How does a small helical protein hold a surface where hydrophobic side chains, polar backbone groups and positive charges lie side by side? Each calls for a different partner, and any polar group stripped of water needs compensation. This is the problem posed by a site on a 4Fe-4S Mo/W bis-MGD-type domain-containing protein from Clostridia. Every structure and outcome here is a computed prediction, with no measurement behind it.

The target sequence: MTQTKQIICTVCPMGCSITVTGEEGKALECTGHSCPRGERYARSEYEAPVRLLTTVVKTKGHPDTPLLAARTDAAVPKELLFQCMELVKNLEVSAPVHQGDVLLENIAGTGRNLIASADYL

The starting design, a minibinder of 68 residues: GKMEVFKLIVRVIKEMKRKGLRVTLEAVAFEATKYLLKNSGMSKEEEEMMIGVVMYEQEDKIENLINQ

A model of the two together, with the target as the first chain:
Amino acid sequence: MTQTKQIICTVCPMGCSITVTGEEGKALECTGHSCPRGERYARSEYEAPVRLLTTVVKTKGHPDTPLLAARTDAAVPKELLFQCMELVKNLEVSAPVHQGDVLLENIAGTGRNLIASADYL
Amino acid sequence: GKMEVFKLIVRVIKEMKRKGLRVTLEAVAFEATKYLLKNSGMSKEEEEMMIGVVMYEQEDKIENLINQ
């Protein structure tokens, strides 16, 4: 469904209040801008990129292998980044772990899983 | 802070390239965190959290550095 956001342009001293109408993650229409740069800025802010979360988790047991590389299996929104990191910091994994194993299911309610990026045997 | 963590990430990328190692986002996160653990003046949890935050927030810049 469509939604509308108000974005204050910071590209120039005018400080236009730009109204962006669009779908989730896709800007469709911009009004209130004075120049093409303001429109580009507002569309980019509306469509704010989501990114994979790349991190490490703690390992349990072997002192020579204290960490394991991990990432989410798909992009997560920035708004949930700190909640995701709170869960990661409290996670410990025990061998064996294989690359691709799910370490946390539906991390922070994102619908994404945290998976191992390497083996821990 | 975040700036010190970013500088560490840049240093890790440069060192890995100098050694001829394959540089990926995962490898950079792993090596930067390992460095912070060895310099144990800071909380492990705070350091791990800061690495993850900076990697996420600065992904475009970090990927550009990796691909240079």
């Amino acid at each position: 469904m469509t939604q509308t956001k108000q974005i204050i342009c910071t590209v120039c001293p005018m400080g236009c209040s730009i109204t962006v109408t669009g779908e989730e993650g896709k800007a469709l229409e911009c009004t209130g801008h004075s120049c093409p740069r303001g429109e580009r800025y507002a569309r980019s802010e509306y469509e704010a990129p989501v990114r994979l979360l790349t991190t490490v988790v703690k390992t349990k047991g072997h002192p020579d292998t204290p960490l394991l590389a991990a990432r989410t299996d798909a992009a997560v929104p920035k708004e949930l980044l700190f909640q995701c990191m709170e869960l990661v910091k409290n996670l410990e994994v025990s061998a064996p772990v294989h690359q691709g194993d799910v370490l946390l299911e539906n991390i922070a309610g994102t619908g994404r899983n945290l998976i191992a990026s390497a083996d821990y045997l | 802070g975040k700036m010190e963590v970013f500088k560490l990430i840049v240093r890790v990328i440069k060192e890995m390239k100098r050694k001829g190692l394959r540089v990926t986002l995962e490898a950079v996160a792993f090596e930067a965190t390992k460095y912070l653990l060895k310099n144990s003046g800071m909380s492990k949890e705070e350091e791990e959290m800061m690495i993850g935050v900076v990697m996420y927030e600065q992904e475009d810049k970090i990927e550009n550095l990796i691909n240079q």

The binder meets the target with its second and third helices. On helix 2, Leu25, Phe30, Thr33 and Leu37 cover the target's strand residues Thr54, Val56 and Leu67, while Glu26 pairs with target Arg71. On helix 3, Met49 and Val53 lie against a target helix around Phe82, Tyr56 sits between that helix and neighbouring loops, and Glu59 and Asp60 meet target Arg51. Each round makes a mutation in the working design, the best variant so far, and is judged against it.

Round 1 introduces p.Glu59Gln, which is predicted to boost binding to the target. The glutamate, on helix 3, rests against target Arg51. Glutamine keeps that contact and adds a hydrogen bond to the backbone of target Leu52. An amide can donate hydrogen bonds as well as accept them, which may suit this loop better than a carboxylate does, even beside an arginine. The mutation is carried forward.

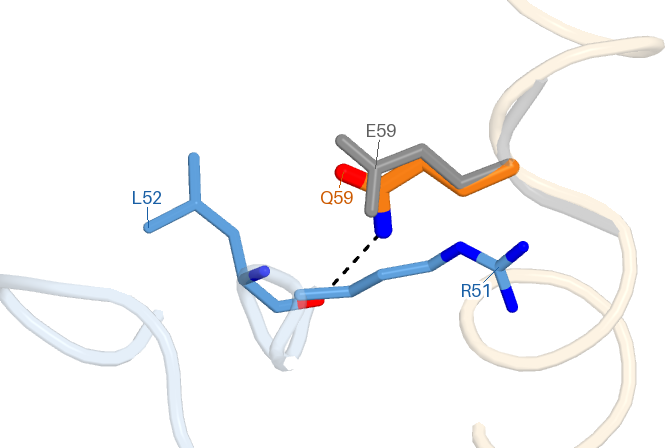
The p.Glu59Gln site with the old binder laid onto the new pose, showing the old side chain in gray, the new one in orange, and target Arg51 and Leu52 in blue. These views use one predicted model apiece and draw its polar contacts as dashes; the description keeps to bonds found in a majority of the models.

The takeaway for p.Thr33Trp in round 2 is that predicted binding deteriorates. Threonine on helix 2 lies against target Val56 and Leu67, and tryptophan reaches Pro66 as well. On helix 3, however, Val53 loses target Leu81 and Tyr56 loses its packing against target Val76. The bulky indole seems to buy local contact by disturbing the fit elsewhere, and the working design keeps threonine.

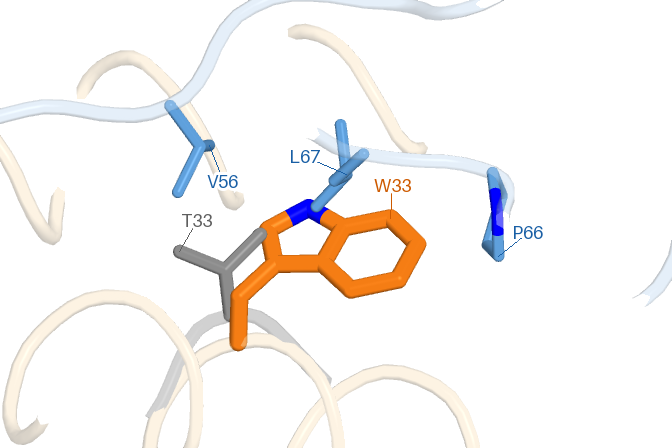
The p.Thr33Trp mutation beside target Val56, Pro66 and Leu67.

Round 3 puts p.Gln58Tyr in the binder, which is expected to be on par with the working design. Neither side chain makes lasting contact with the target from this helix 3 position. An aromatic ring presumably offers little without a surface to lie on, so glutamine stays.

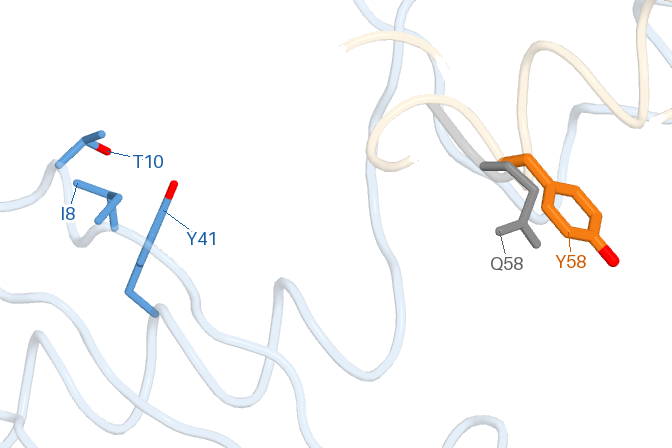
The p.Gln58Tyr mutation, with target Ile8, Thr10 and Tyr41 drawn.

Swapped into the working design in round 4, p.Glu26Asp does not alter computed binding. Glutamate on helix 2 touches target Thr54, Arg71 and Ser117 and forms a salt bridge with the arginine. The shorter aspartate gives up the bridge and Thr54 but hydrogen-bonds to Ser117. Either the exchange is even or these contacts matter little, and the mutation is set aside.

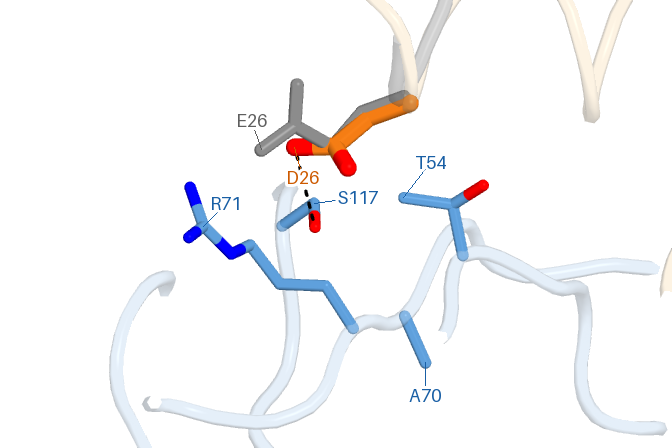
The p.Glu26Asp mutation among target Thr54, Ala70, Arg71 and Ser117.

With p.Glu45Asp in round 5, modelled binding holds steady. The binder's Glu45, on helix 3, forms a salt bridge with target Lys58 and leans on target Lys89, whereas aspartate retains only the Lys89 contact. Ion pairs open to water often contribute little net energy, which may explain the tolerance. Glutamate remains.

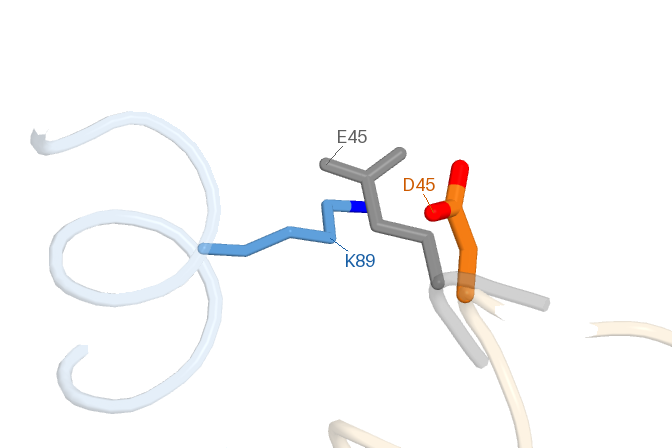
The p.Glu45Asp mutation near target Lys89, with the old binder overlaid on the new pose.

Round 6 tests p.Tyr56Gln, predicted to give a far poorer binder than the working design. Tyrosine nestles among target Arg51, Leu52, Leu53, Val76, Lys78 and Leu81, and hydrogen-bonds to the backbone of Arg51, Val76 and Lys78. The glutamine variant cannot be placed reliably on the target, so its contacts are unknown. A reasonable inference is that a smaller, flexible amide cannot replace a broad ring in this largely hydrophobic pocket. Tyrosine is retained.

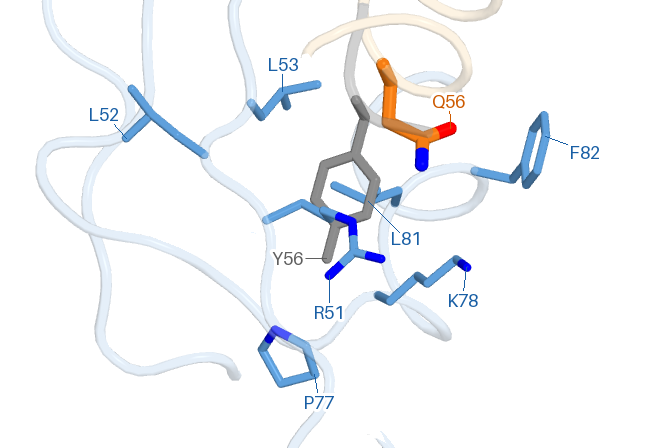
The p.Tyr56Gln site with target Arg51, Leu52, Leu53, Pro77, Lys78, Leu81 and Phe82.

In round 7, p.Glu47Ile greatly boosts predicted binding. Glutamate at this helix 3 position has no stable partner, while isoleucine packs against target Leu67. Elsewhere, binder Leu37 gains target Pro66, binder Glu45 packs against target Lys58, and the backbone of binder Glu48 hydrogen-bonds to target Thr55. Meanwhile, binder Glu26 leaves target Thr54, and binder Phe30 leaves target Val56 and Leu67. Replacing a charge with a hydrocarbon beside a leucine makes chemical sense, although the wider resettling may matter as much. The mutation joins the working design.

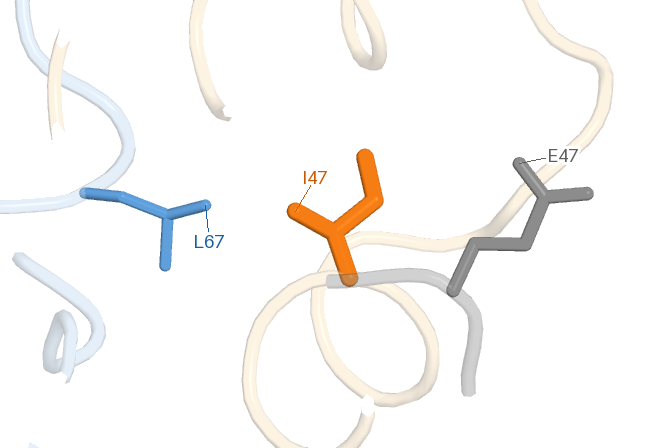
The p.Glu47Ile mutation and target Leu67, with the old binder laid onto the new pose.

The result of p.Lys61Arg in round 8 is that computed binding stays level. Neither lysine nor arginine engages the target consistently from this part of helix 3, and the charge is unchanged. The working design keeps lysine.

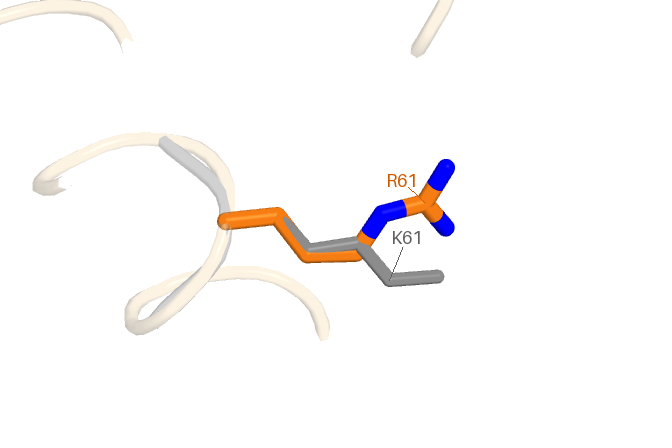
The p.Lys61Arg mutation with the old binder overlaid on the new pose and no target residue close enough to draw.

Round 9 places p.Ala29Ser in helix 2, and the prediction is a much poorer binder. Alanine only grazes target Thr54, and serine grazes Thr54 and Thr55. Around them, binder Leu37, Glu45 and Ile47 lose their packing against target Pro66, Lys58 and Leu67, respectively, while binder Phe30 gains Leu67 and binder Lys44 gains Lys58. The hydroxyl may be costly to shield from water without a hydrogen-bond partner, but such faint local contacts do not explain the size of the loss. Alanine stays.

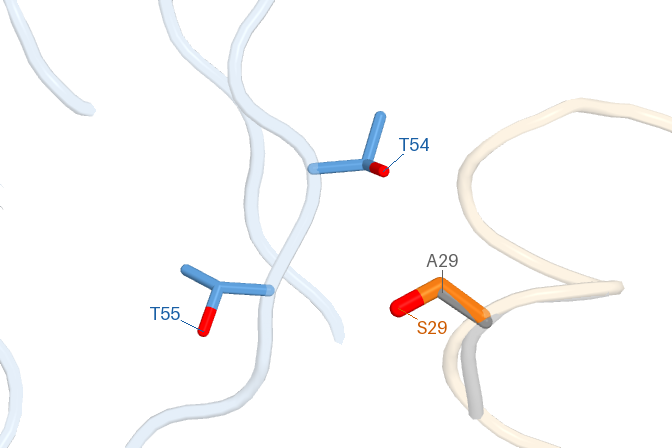
The p.Ala29Ser mutation near target Thr54 and Thr55, with the old binder superposed on the new pose.

Introduced in round 10, p.Glu48Asp severely impairs modelled binding. Glutamate on helix 3 packs against target Val56 and Val88, forms a salt bridge with Lys58 and hydrogen-bonds to that lysine's backbone, while its own backbone bonds to target Thr55. Aspartate is left with only a hydrogen bond to Thr55. Binder Leu25, Glu26 and Leu37 also lose packing, although binder Phe30 and Glu45 gain some. Since the charge is identical, reach is the probable cause: a chain shorter by one methylene apparently cannot carry its carboxylate to Lys58. The mutation is dropped.

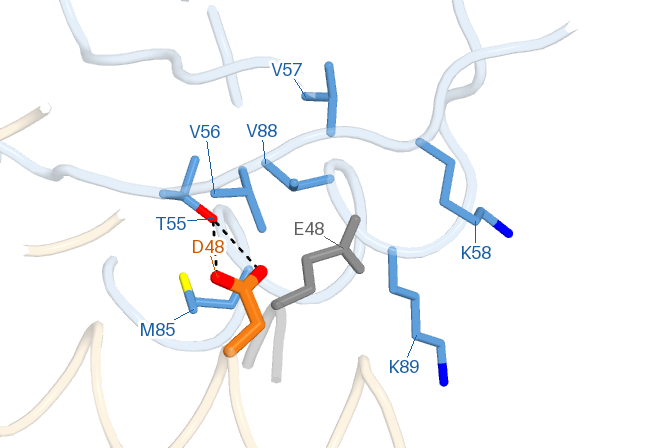
The p.Glu48Asp site with target Thr55, Val56, Val57, Lys58, Met85, Val88 and Lys89.

For p.Asp60His in round 11, the takeaway is that predicted binding holds steady. The helix 3 aspartate forms a salt bridge with target Arg51. Histidine substitutes a hydrogen bond, and binder Tyr56 gains another to the backbone of target Pro77. A negative charge thus appears optional here when a polar partner remains. Aspartate is kept.

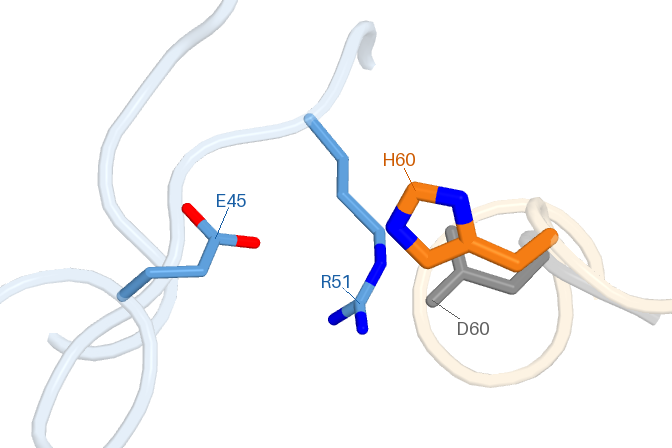
The p.Asp60His mutation with the target's Glu45 and Arg51.

Round 12 brings p.Glu45Met, expected to match the working design. The binder's glutamate now packs against target Lys58, and methionine lies against target Lys89 instead. Lysines offer hydrocarbon stems as well as charges, so one modest contact may simply replace another. The mutation is not adopted.

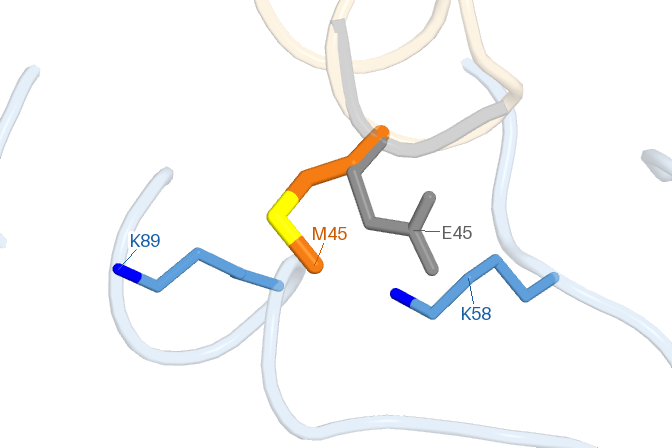
The p.Glu45Met mutation with target Lys58 and Lys89.

Made in round 13, p.Glu26Ala leaves computed binding essentially unaltered. Glutamate contacts target Ser117 and forms a salt bridge with Arg71, whereas alanine merely brushes target Thr54, Ala69 and Ser117. Binder Ile51 gains target Thr55, and binder Phe30 loses Ala69. Together with the aspartate variant, this suggests that the bridge contributes little. The working design is unchanged.

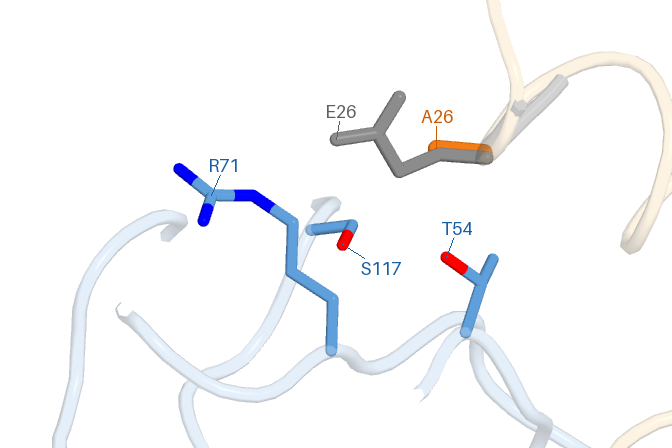
The p.Glu26Ala mutation beside target Thr54, Arg71 and Ser117.

With p.Thr33Gly in round 14, predicted binding improves. Threonine packs against target Val56 and Leu67, while glycine scarcely reaches Leu67. On helix 3, Lys44 gains target Lys58 and Leu67, and the backbone of Gly52 hydrogen-bonds to target Thr55. In exchange, binder Phe30 loses target Ala69, and binder Leu37 and Ile47 lose Leu67. Glycine usually costs helix stability, but less bulk here may let helix 3 settle against the target strand, a reading that also fits the setback with tryptophan. The mutation is carried forward.

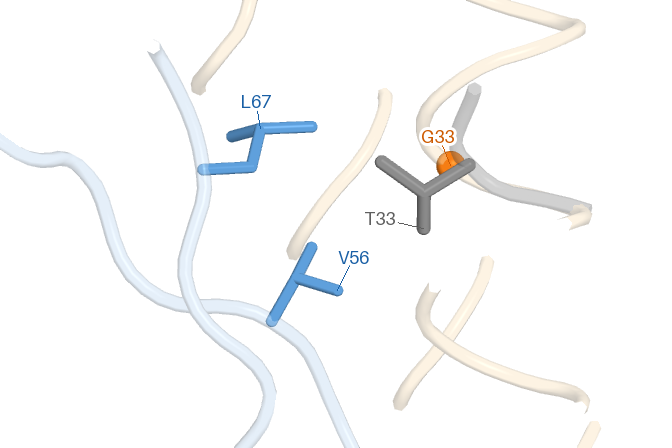
The p.Thr33Gly mutation beside target Val56 and Leu67.

Round 15 tries p.Glu45Asp in this new setting, and the variant is predicted to be on par with the working design. The binder's glutamate packs against target Lys58. Aspartate keeps that contact, adds a salt bridge to it and touches target Lys89. The same mutation loses this bridge in round 5 with equally little effect, so the pairing seems to carry little weight. Glutamate again remains.

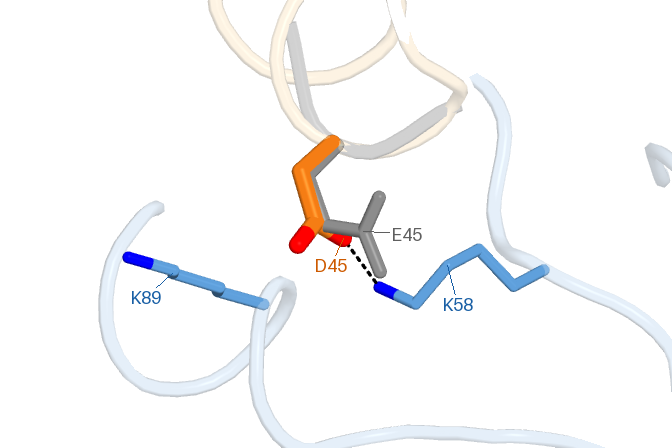
The p.Glu45Asp mutation with target Lys58 and Lys89.

Swapped in during round 16, p.Tyr56Phe makes no appreciable difference to modelled binding. Phenylalanine lacks tyrosine's hydrogen bonds to the target backbone, but still packs against target Arg51, Leu52, Lys78 and Leu81 and adds Leu53 and Val76. Binder Gln59 gains packing against Leu52, binder Glu48 loses target Val56, and binder Asp60 approaches the like charge of the target's Glu45. Set beside the glutamine result, this implies that the ring matters more than the hydroxyl. Tyrosine stays.

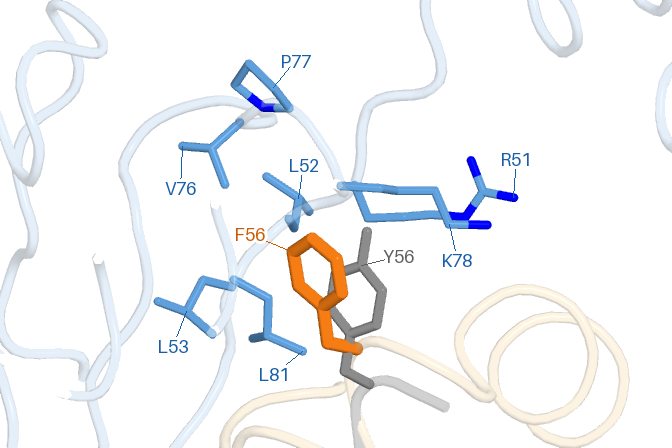
The p.Tyr56Phe site with target Arg51, Leu52, Leu53, Val76, Pro77, Lys78 and Leu81.

When p.Glu26Ala recurs in round 17, computed binding holds level. Glutamate by now contacts only target Ser117, and alanine lightly touches target Thr54, Ala69 and Ser117. Binder Glu45 gains a salt bridge with target Lys58 and contact with Lys89, while binder Glu48 gains a hydrogen bond to the Lys58 backbone. Position 26 again appears permissive, and the mutation is not kept.

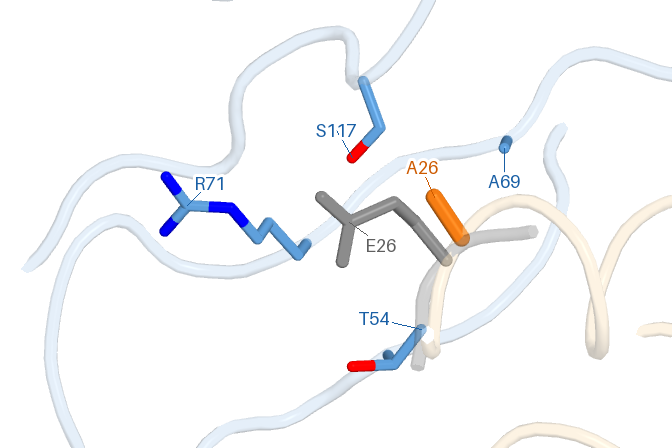
The p.Glu26Ala mutation among target Thr54, Ala69, Arg71 and Ser117.

Round 18 puts p.Asn64His in the binder, with binding expected to be comparable to that of the working design. The position lies near the end of helix 3, where neither residue holds a persistent target contact. Asparagine is retained.

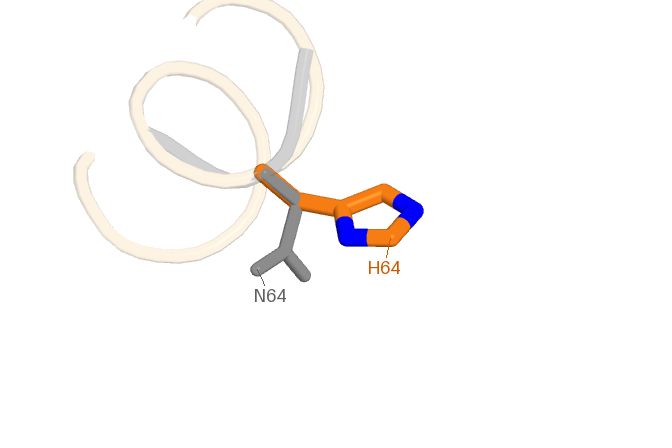
The p.Asn64His mutation with the old binder laid onto the new pose and no target residue near enough to draw.

The best design overall carries p.Thr33Gly + p.Glu47Ile + p.Glu59Gln. It ranks far above the start in predicted binding, and its interface is modelled with confidence.

Its sequence: GKMEVFKLIVRVIKEMKRKGLRVTLEAVAFEAGKYLLKNSGMSKEEIEMMIGVVMYEQQDKIENLINQ

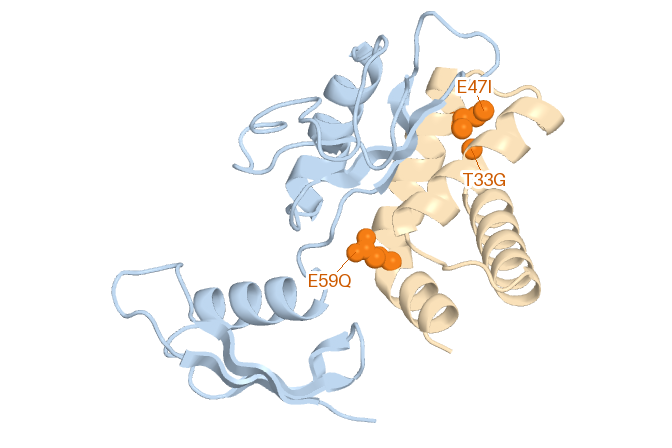
The whole final complex, with the target in pale blue, the binder in pale orange and the side chains that differ from the start as orange spheres.

The predictions favor a binder that engages this target chiefly through helix 3. Position 56 needs an aromatic ring, tyrosine or phenylalanine, in the pocket around target Leu52 and Leu81. Position 48 needs the length of glutamate, apparently to reach target Lys58. Glutamine is preferred to glutamate at 59, where it bonds to the target backbone, and isoleucine to glutamate at 47, although its direct contact is absent from the best design. The backbones of binder Glu48 and Gly52 bond to target Thr55, and binder Leu25, Met49, Ile51, Val53 and Met55 supply hydrophobic packing that no round tests directly.

On helix 2, the predictions favor small residues, with alanine at 29 and glycine at 33. Binder positions 26, 45 and 60 tolerate the replacements tried despite their salt bridges, as do 58, 61 and 64, which lack stable target partners. The changes to avoid are a bulky ring at 33, a hydroxyl at 29, a shortened acid at 48 and loss of the aromatic ring at 56.